Q: Which surface does this nanobody (VHH) cover on its target, a DUF4258 domain-containing protein from Nitrososphaerota? Both chains are numbered sequentially, without an antibody scheme.

Target: MSSPKRYSIRLTRHARLRSQQRDISEKQIESIINSPIETVYDPREDNYKSYGLAIHPYTKNQAYLLIVHSKFNTAVWIISVMWTTKGILKRYGFSTI

Starting nanobody: EVQLQASGGGLVQPGGSLRLSCAASGIDVRTAIMSWYRQAPGKQREVVATIMGRSFTDYQDSVEGRFTISRDMAKNTVYLQMNSLKPEDTAVYFCNAIPRSPGGGEYWGQGTQVTVSS

Predicted structure:
Amino acid sequence: MSSPKRYSIRLTRHARLRSQQRDISEKQIESIINSPIETVYDPREDNYKSYGLAIHPYTKNQAYLLIVHSKFNTAVWIISVMWTTKGILKRYGFSTI
Amino acid sequence: EVQLQASGGGLVQPGGSLRLSCAASGIDVRTAIMSWYRQAPGKQREVVATIMGRSFTDYQDSVEGRFTISRDMAKNTVYLQMNSLKPEDTAVYFCNAIPRSPGGGEYWGQGTQVTVSS
Repeated sequence: MSSPKRYSIRLTRHARLRSQQRDISEKQIESIINSPIETVYDPREDNYKSYGLAIHPYTKNQAYLLIVHSKFNTAVWIISVMWTTKGILKRYGFSTI
Repeated sequence: EVQLQASGGGLVQPGGSLRLSCAASGIDVRTAIMSWYRQAPGKQREVVATIMGRSFTDYQDSVEGRFTISRDMAKNTVYLQMNSLKPEDTAVYFCNAIPRSPGGGEYWGQGTQVTVSS
């Protein structure tokens, strides 16, 4: 059984603007942050990248959604969100792709 | 204990510049979320600028291009460079810190008054 505790999730203004521009819902962001397929650390930016699957609003098919985030205290701060591809995820070092 | 000491406010004419400083102790500005907030009379406190991680900065739309948040790691100090000041920038400015470590809380400095008037 997974932990019942959920992190509070806060979007930076940048992430909020990007989610609106890219038609990514806050519900989709929360779903992936709470249950990512894989999370990797980016030592260059000192943050994390998580990915999962979500329904793309235009194609109506599952697509890869990537979330850049960082944890401070008990909150996860969303820095950026984007639809992505398998090839781009491999370049970021995800092993389950 | 965490202490944040904000300074650098003052009276300035429209179009002028000010540099606010937030000297921190008990928290590392390199690893914390550091923000500047402001509160105008009769209004709610609002975030103006945030700096976190290696290079991420985020600004309120009304100040983007005019204000710059930065850190000096050696002095453990955060700055807000405010250029092209307008009367609507008049407010008490507050430094805010959220540490990376769990249970660290959220910390506020005392405010510093910025008044932009002809």

A: Its CDR2 lies against the target's Thr12, helix residues Arg13 and His14, and loop residues Arg44 and Glu45. CDR1 and CDR3 cover strand residues Phe72 and Trp77, and CDR3 also reaches Asp46 and Asn73. All structures and binding effects here are computed estimates that await experimental testing.

Q: Does the first step, D58E+S101A, gain or lose affinity?

A: It gains predicted affinity and becomes the parent. In CDR2, Glu58 keeps the hydrogen bonds to the backbone of target Arg13 and His14, while its packing shifts from His14 to Thr12. CDR3 position 101 only grazes target Asn73 either way. Binder Ile98 adds contact with Phe72, and Arg100 a hydrogen bond to Ser70. The longer acid may fit better, but neither edit is isolated.

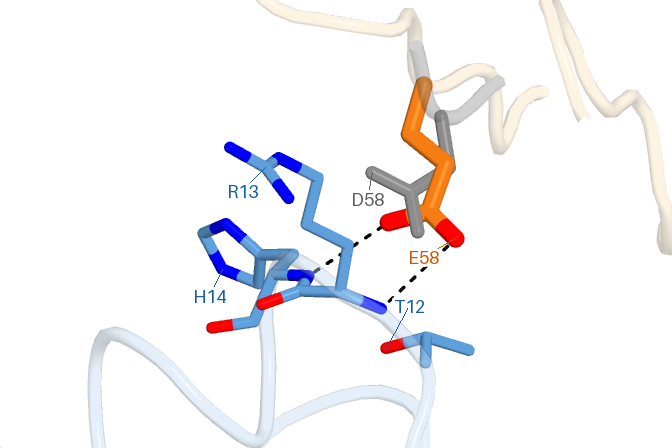
D58E beside target Thr12, Arg13 and His14, with the old side chain gray, the new one orange and target residues blue. Here and below, any dashes link polar atoms that lie close in one sampled model; the description keeps to bonds found in a majority of the models.

Q: Does R100G make a better or a worse binder?

A: A much worse one, by prediction, with no reliable pose. CDR3's Arg100 forms a salt bridge with target Asp46, hydrogen-bonds to Ser70 and packs against Phe72. Glycine has no side chain for these jobs.

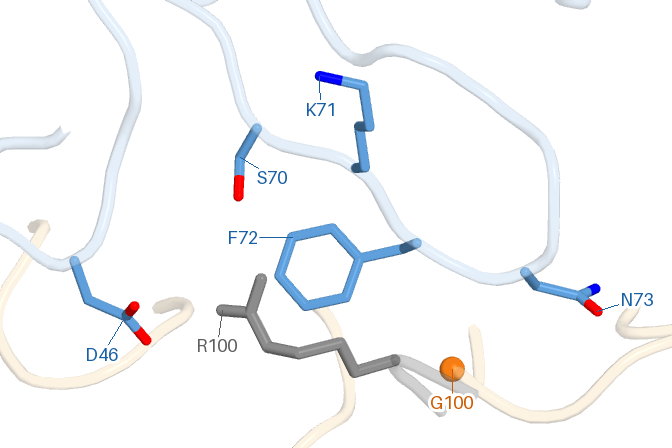
R100G with target Asp46, Ser70 and Phe72.

Q: Is P99R+G103T predicted to strengthen or weaken binding?

A: To strengthen it, so both CDR3 edits carry forward. Arg99 keeps proline's backbone hydrogen bond with target Asn73, while positions 100 and 103 lose theirs, and binder Met52 leaves Phe72. Binder Ala101 gains packing and a backbone hydrogen bond with target Lys71. The loop may settle more favorably, though neither edit can take sole credit.

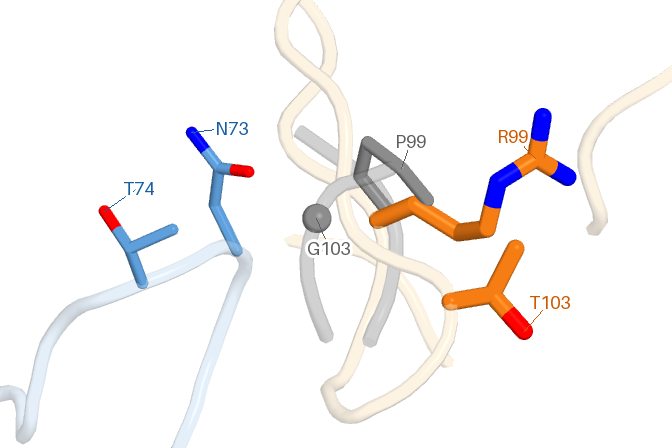
P99R+G103T near target Asn73 and Thr74.

Q: Would I98V bind more weakly than the parent, or more strongly?

A: Far more weakly, the prediction says. CDR3's Ile98 touches target Phe72, Asn73 and Trp77, but valine, one carbon smaller, reaches only Phe72. It probably underfills this aromatic patch.

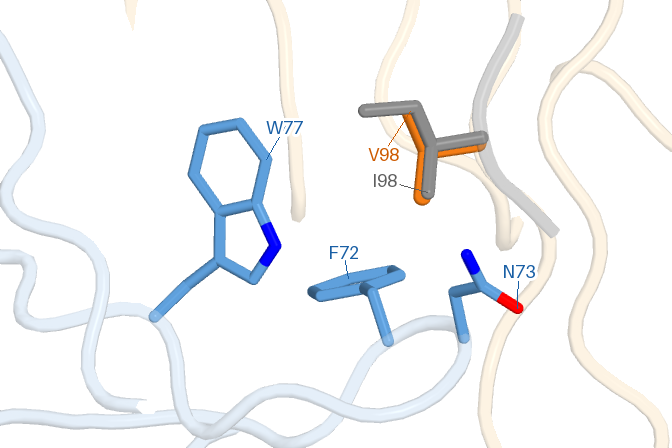
I98V against target Phe72, Asn73 and Trp77.

Q: Does I33F+R100L gain or lose affinity?

A: It loses heavily in the prediction, and its placement is uncertain. CDR1's Ile33 rests on target Phe72 and Trp77, where another ring may crowd them. Leu100, meanwhile, cannot pair with target Asp46.

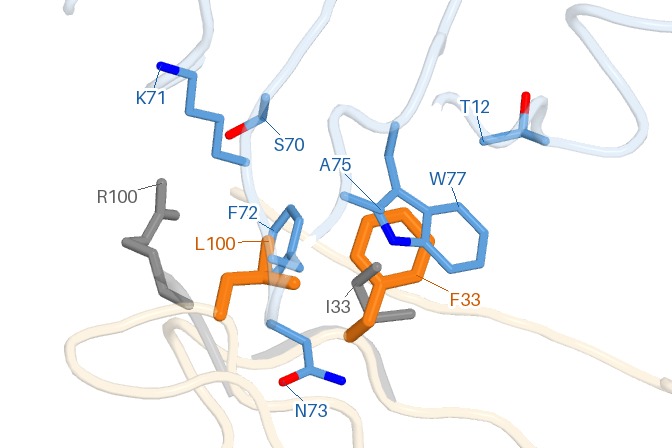
I33F+R100L laid onto the parent's pose, near target Ser70, Phe72 and Trp77.

Q: Is A32L+E58Y a better binder or a worse one?

A: Predicted to be far worse, without a dependable pose. CDR1's Ala32 just brushes target Phe72, and leucine adds bulk there. Tyr58 replaces the acid that bonds to the target's helix backbone. Either could be responsible.

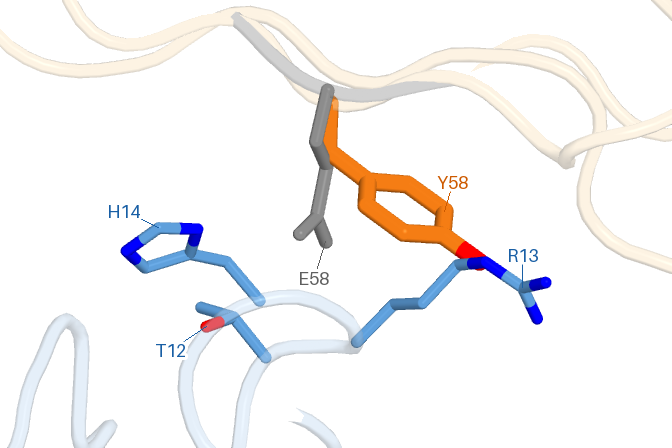
E58Y overlaid on the parent's pose at target Thr12, Arg13 and His14.

Q: Should E58Q strengthen or weaken binding?

A: It is predicted to weaken it sharply, leaving the pose unresolved. Glutamine is nearly glutamate's shape but neutral. This suggests that the charge matters, since a carboxylate is a strong acceptor for backbone NH groups like those of target Arg13 and His14.

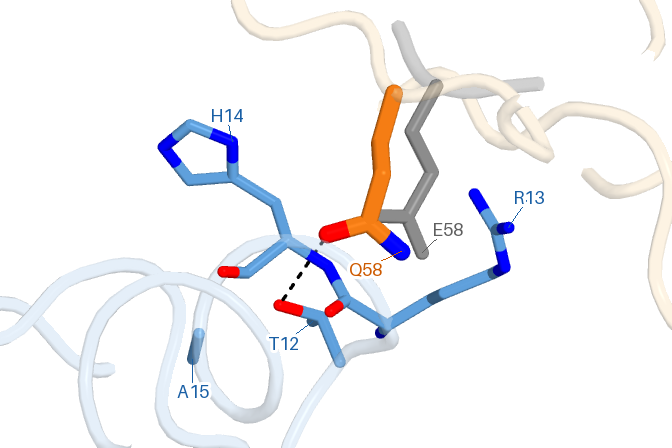
E58Q next to target Thr12, Arg13, His14 and Ala15.

Q: Would R100M+G105Q be weaker than the parent, or stronger?

A: Much weaker, as modelled, and no clear pose emerges. Methionine has length but no charge for target Asp46. Gln105 may also restrict CDR3 where glycine's backbone bonds to target Asn73.

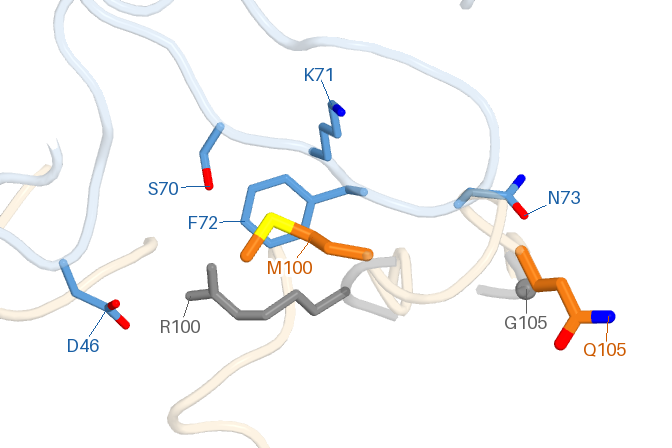
R100M+G105Q placed on the parent's pose, near target Asp46, Phe72 and Asn73.

Q: Does affinity rise or fall with F56L+A101N?

A: Predicted affinity falls steeply, with no trustworthy pose. CDR2's Phe56 spans target Thr12, His14 and Ile79, and leucine offers less surface. Asn101 puts a larger, polar group where alanine sits against target Lys71. Their effects cannot be separated.

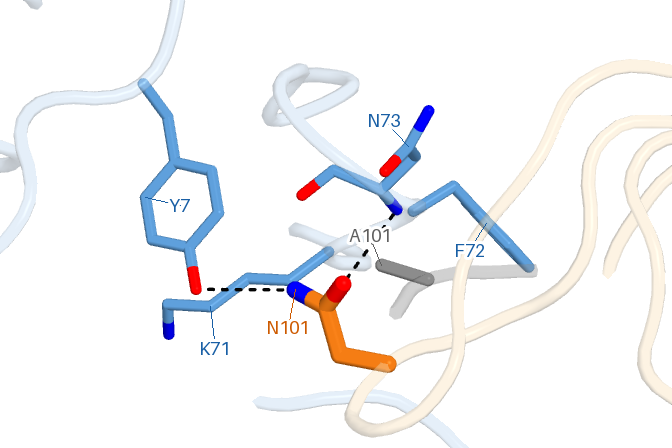
A101N beside target Tyr7, Lys71 and Phe72.

Q: Does F56L+G105I make a better or a worse binder?

A: A far worse one, computationally, again without a settled pose. The ring at binder position 56 is gone once more, but branched Ile105 could also disturb the backbone bond to target Asn73.

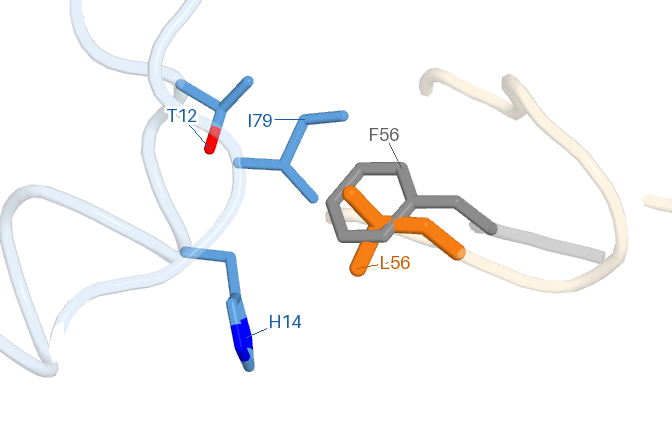
F56L with target Thr12, His14 and Ile79.

Q: Is M52E+G104S predicted to strengthen or weaken binding?

A: To weaken it greatly, leaving the binder's position in doubt. CDR2's Met52 lies against target Ile79, a hydrophobic neighbor that probably suits a charge poorly. Gly104 hardly meets target Asn73, though serine could alter CDR3's shape.

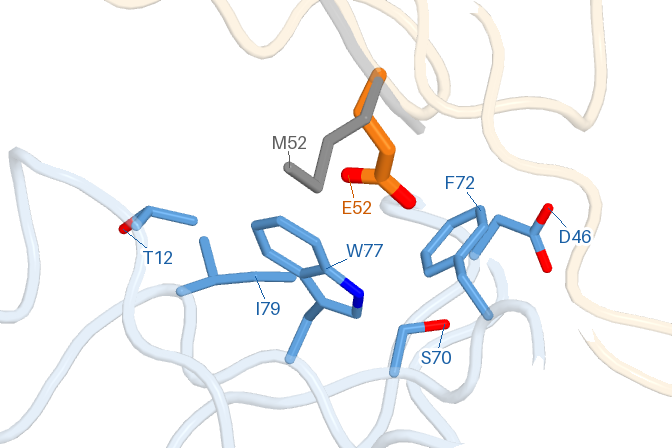
M52E on the parent's pose, among target Asp46, Phe72, Trp77 and Ile79.

Q: Would R54Y+R100W bind more weakly or more strongly?

A: Far more weakly, by prediction, with no convincing pose. CDR2's Arg54 hydrogen-bonds to the backbone of target Pro43 and Arg44 and lies against Glu45. Both edits remove positive charge near target acids, and Trp100 cannot make the Asp46 salt bridge.

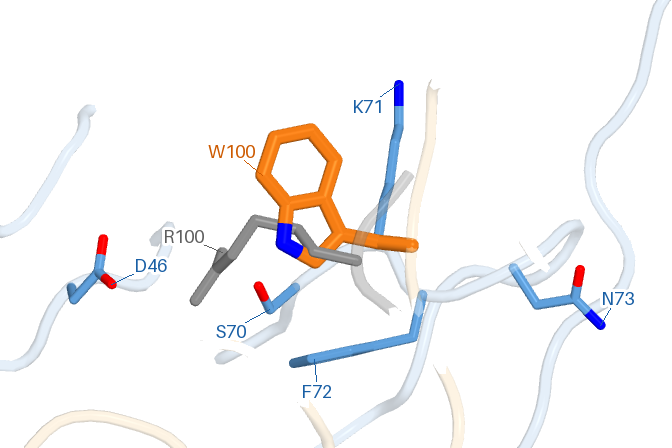
R100W superposed on the parent's pose, by target Asp46, Ser70 and Phe72.

Q: Does F56E+I98L gain or lose affinity?

A: The computed loss is large and the pose unclear. Glu56 puts a charge where a ring covers target Ile79, and Leu98 changes the branching against target Phe72 and Trp77. Either might spoil the packing.

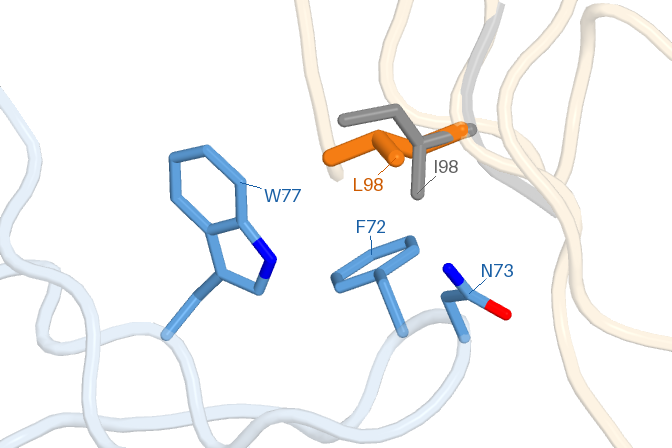
I98L laid onto the parent's pose at target Phe72, Asn73 and Trp77.

Q: Is A32V+I98V a better binder or a worse one?

A: Predicted to be much worse. Val32 only skims target Phe72, as alanine does. Val98 touches Phe72 and Asn73 but again misses Trp77, so the bulkier position 32 apparently does not compensate.

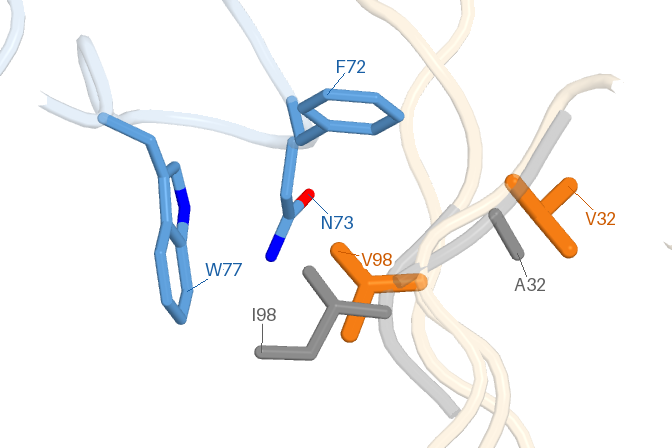
A32V+I98V facing target Phe72, Asn73 and Trp77.

Q: Should S55F+R100P strengthen or weaken binding?

A: It is expected to weaken it severely, and no firm pose is found. CDR2's Ser55 hydrogen-bonds to target Glu45, which a phenyl ring cannot do. Pro100 gives up the Asp46 salt bridge and constrains the backbone.

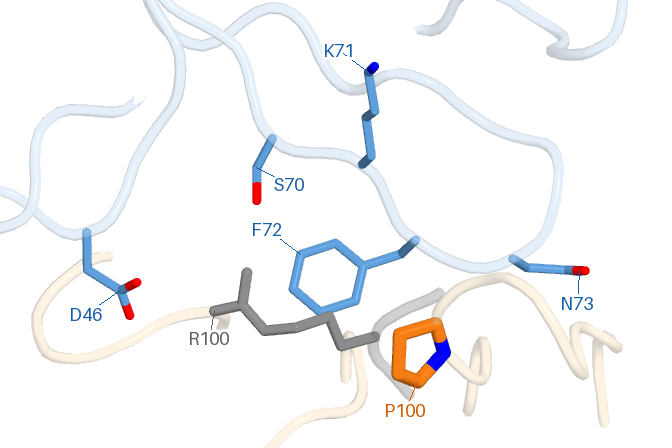
R100P near target Asp46, Ser70 and Phe72.

Q: Would E58W be weaker than the parent, or stronger?

A: Far weaker in the model, with no reliable placement. Tryptophan lacks the carboxylate for the backbone of target Arg13 and His14. Since glutamine also fares badly, lost charge is a likelier common cause than bulk.

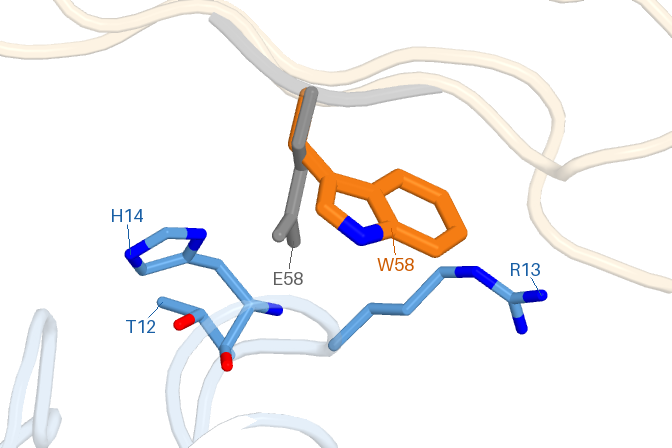
E58W overlaid on the parent's pose beside target Thr12, Arg13 and His14.

Q: Does I33P gain or lose affinity?

A: It loses a great deal of predicted affinity, and the pose is undetermined. Proline probably reaches target Phe72 and Trp77 less well than isoleucine, and may distort the binder's backbone.

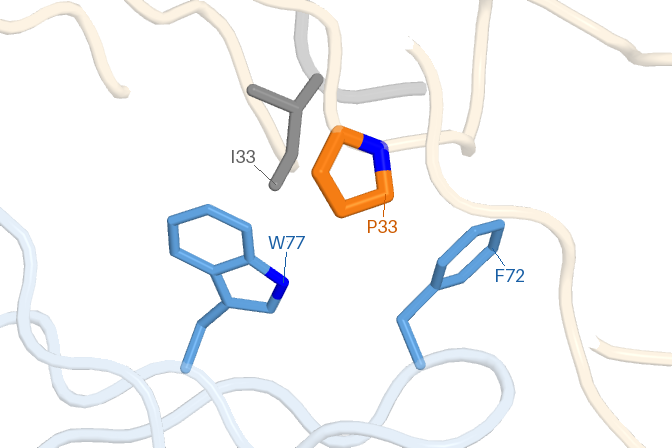
I33P opposite target Phe72 and Trp77.

Q: Does I33M make a better or a worse binder?

A: A better one, by prediction, and it becomes the parent. Met33 keeps both target Phe72 and Trp77 as partners. Binder Met52 regains Phe72, and Arg54 adds packing on target Arg44 and a backbone hydrogen bond with Glu45. A flexible, unbranched chain may fit the rings more comfortably and let CDR2 settle.

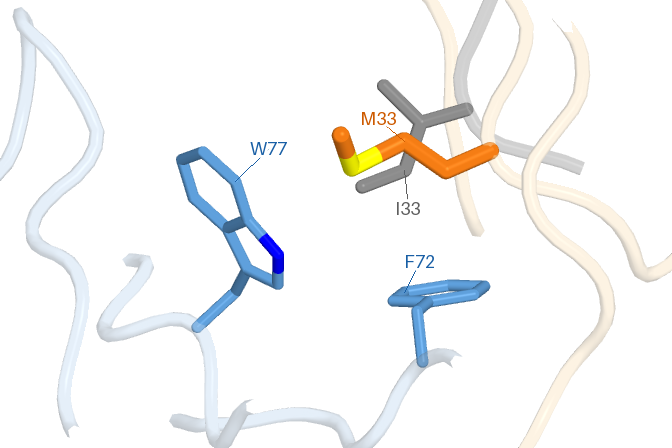
I33M against target Phe72 and Trp77.

Q: Is F56Q+R99D predicted to strengthen or weaken binding?

A: To weaken it markedly. Gln56 keeps target Ile79 but loses Thr12 and His14. Asp99 retains the backbone bond with target Asn73, while binder Ala101 loses contact with Tyr7. The missing ring is a plausible cause, but the charge reversal may contribute.

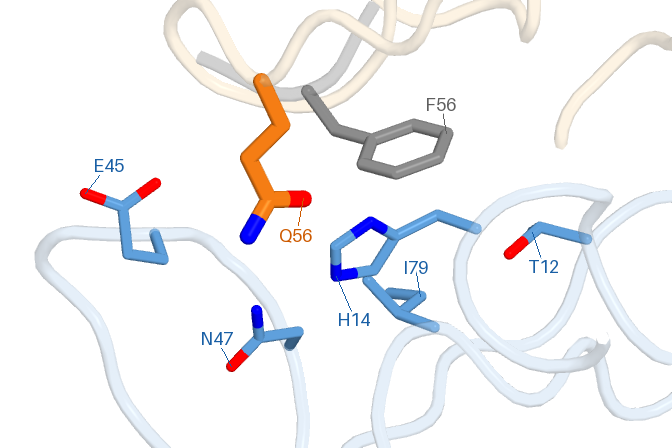
F56Q with target Thr12, His14 and Ile79.

Q: Which design is best overall?

A: The one carrying I33M+D58E+P99R+S101A+G103T. Its modelled interface is confident, and it is predicted to bind far better than the start.

Final nanobody: EVQLQASGGGLVQPGGSLRLSCAASGIDVRTAMMSWYRQAPGKQREVVATIMGRSFTEYQDSVEGRFTISRDMAKNTVYLQMNSLKPEDTAVYFCNAIRRAPTGGEYWGQGTQVTVSS

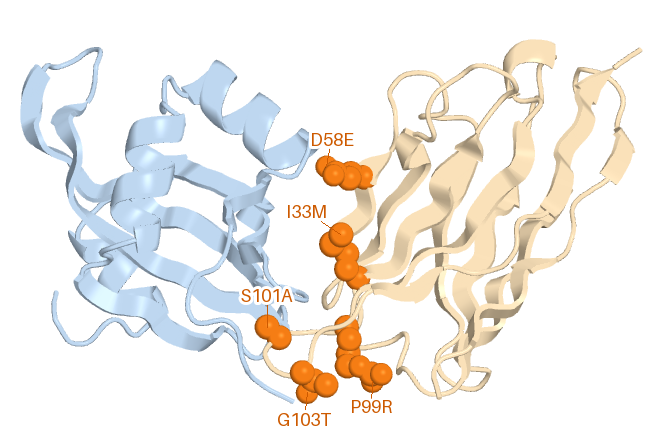
The final complex, with the target pale blue, the binder pale orange and side chains that differ from the start as orange spheres.

Q: What does this target want from a binder?

A: The predictions favor two charged anchors: Glu58 at the backbone of target Arg13 and His14, and Arg100 paired with Asp46. Between them, they favor hydrophobic cover for target Phe72, Trp77 and Ile79 from Met33, Met52, Ile98 and Phe56, although edits at 52 and 56 never appear alone. Binder Arg54 and Ser55 hold the target's Arg44–Glu45 loop, framework Asp61 pairs with Arg13, and CDR3's backbone bonds to Lys71 and Asn73. The predictions argue against neutralizing either anchor, shortening Ile98 or putting proline at 33, and less certainly against removing the ring at 56.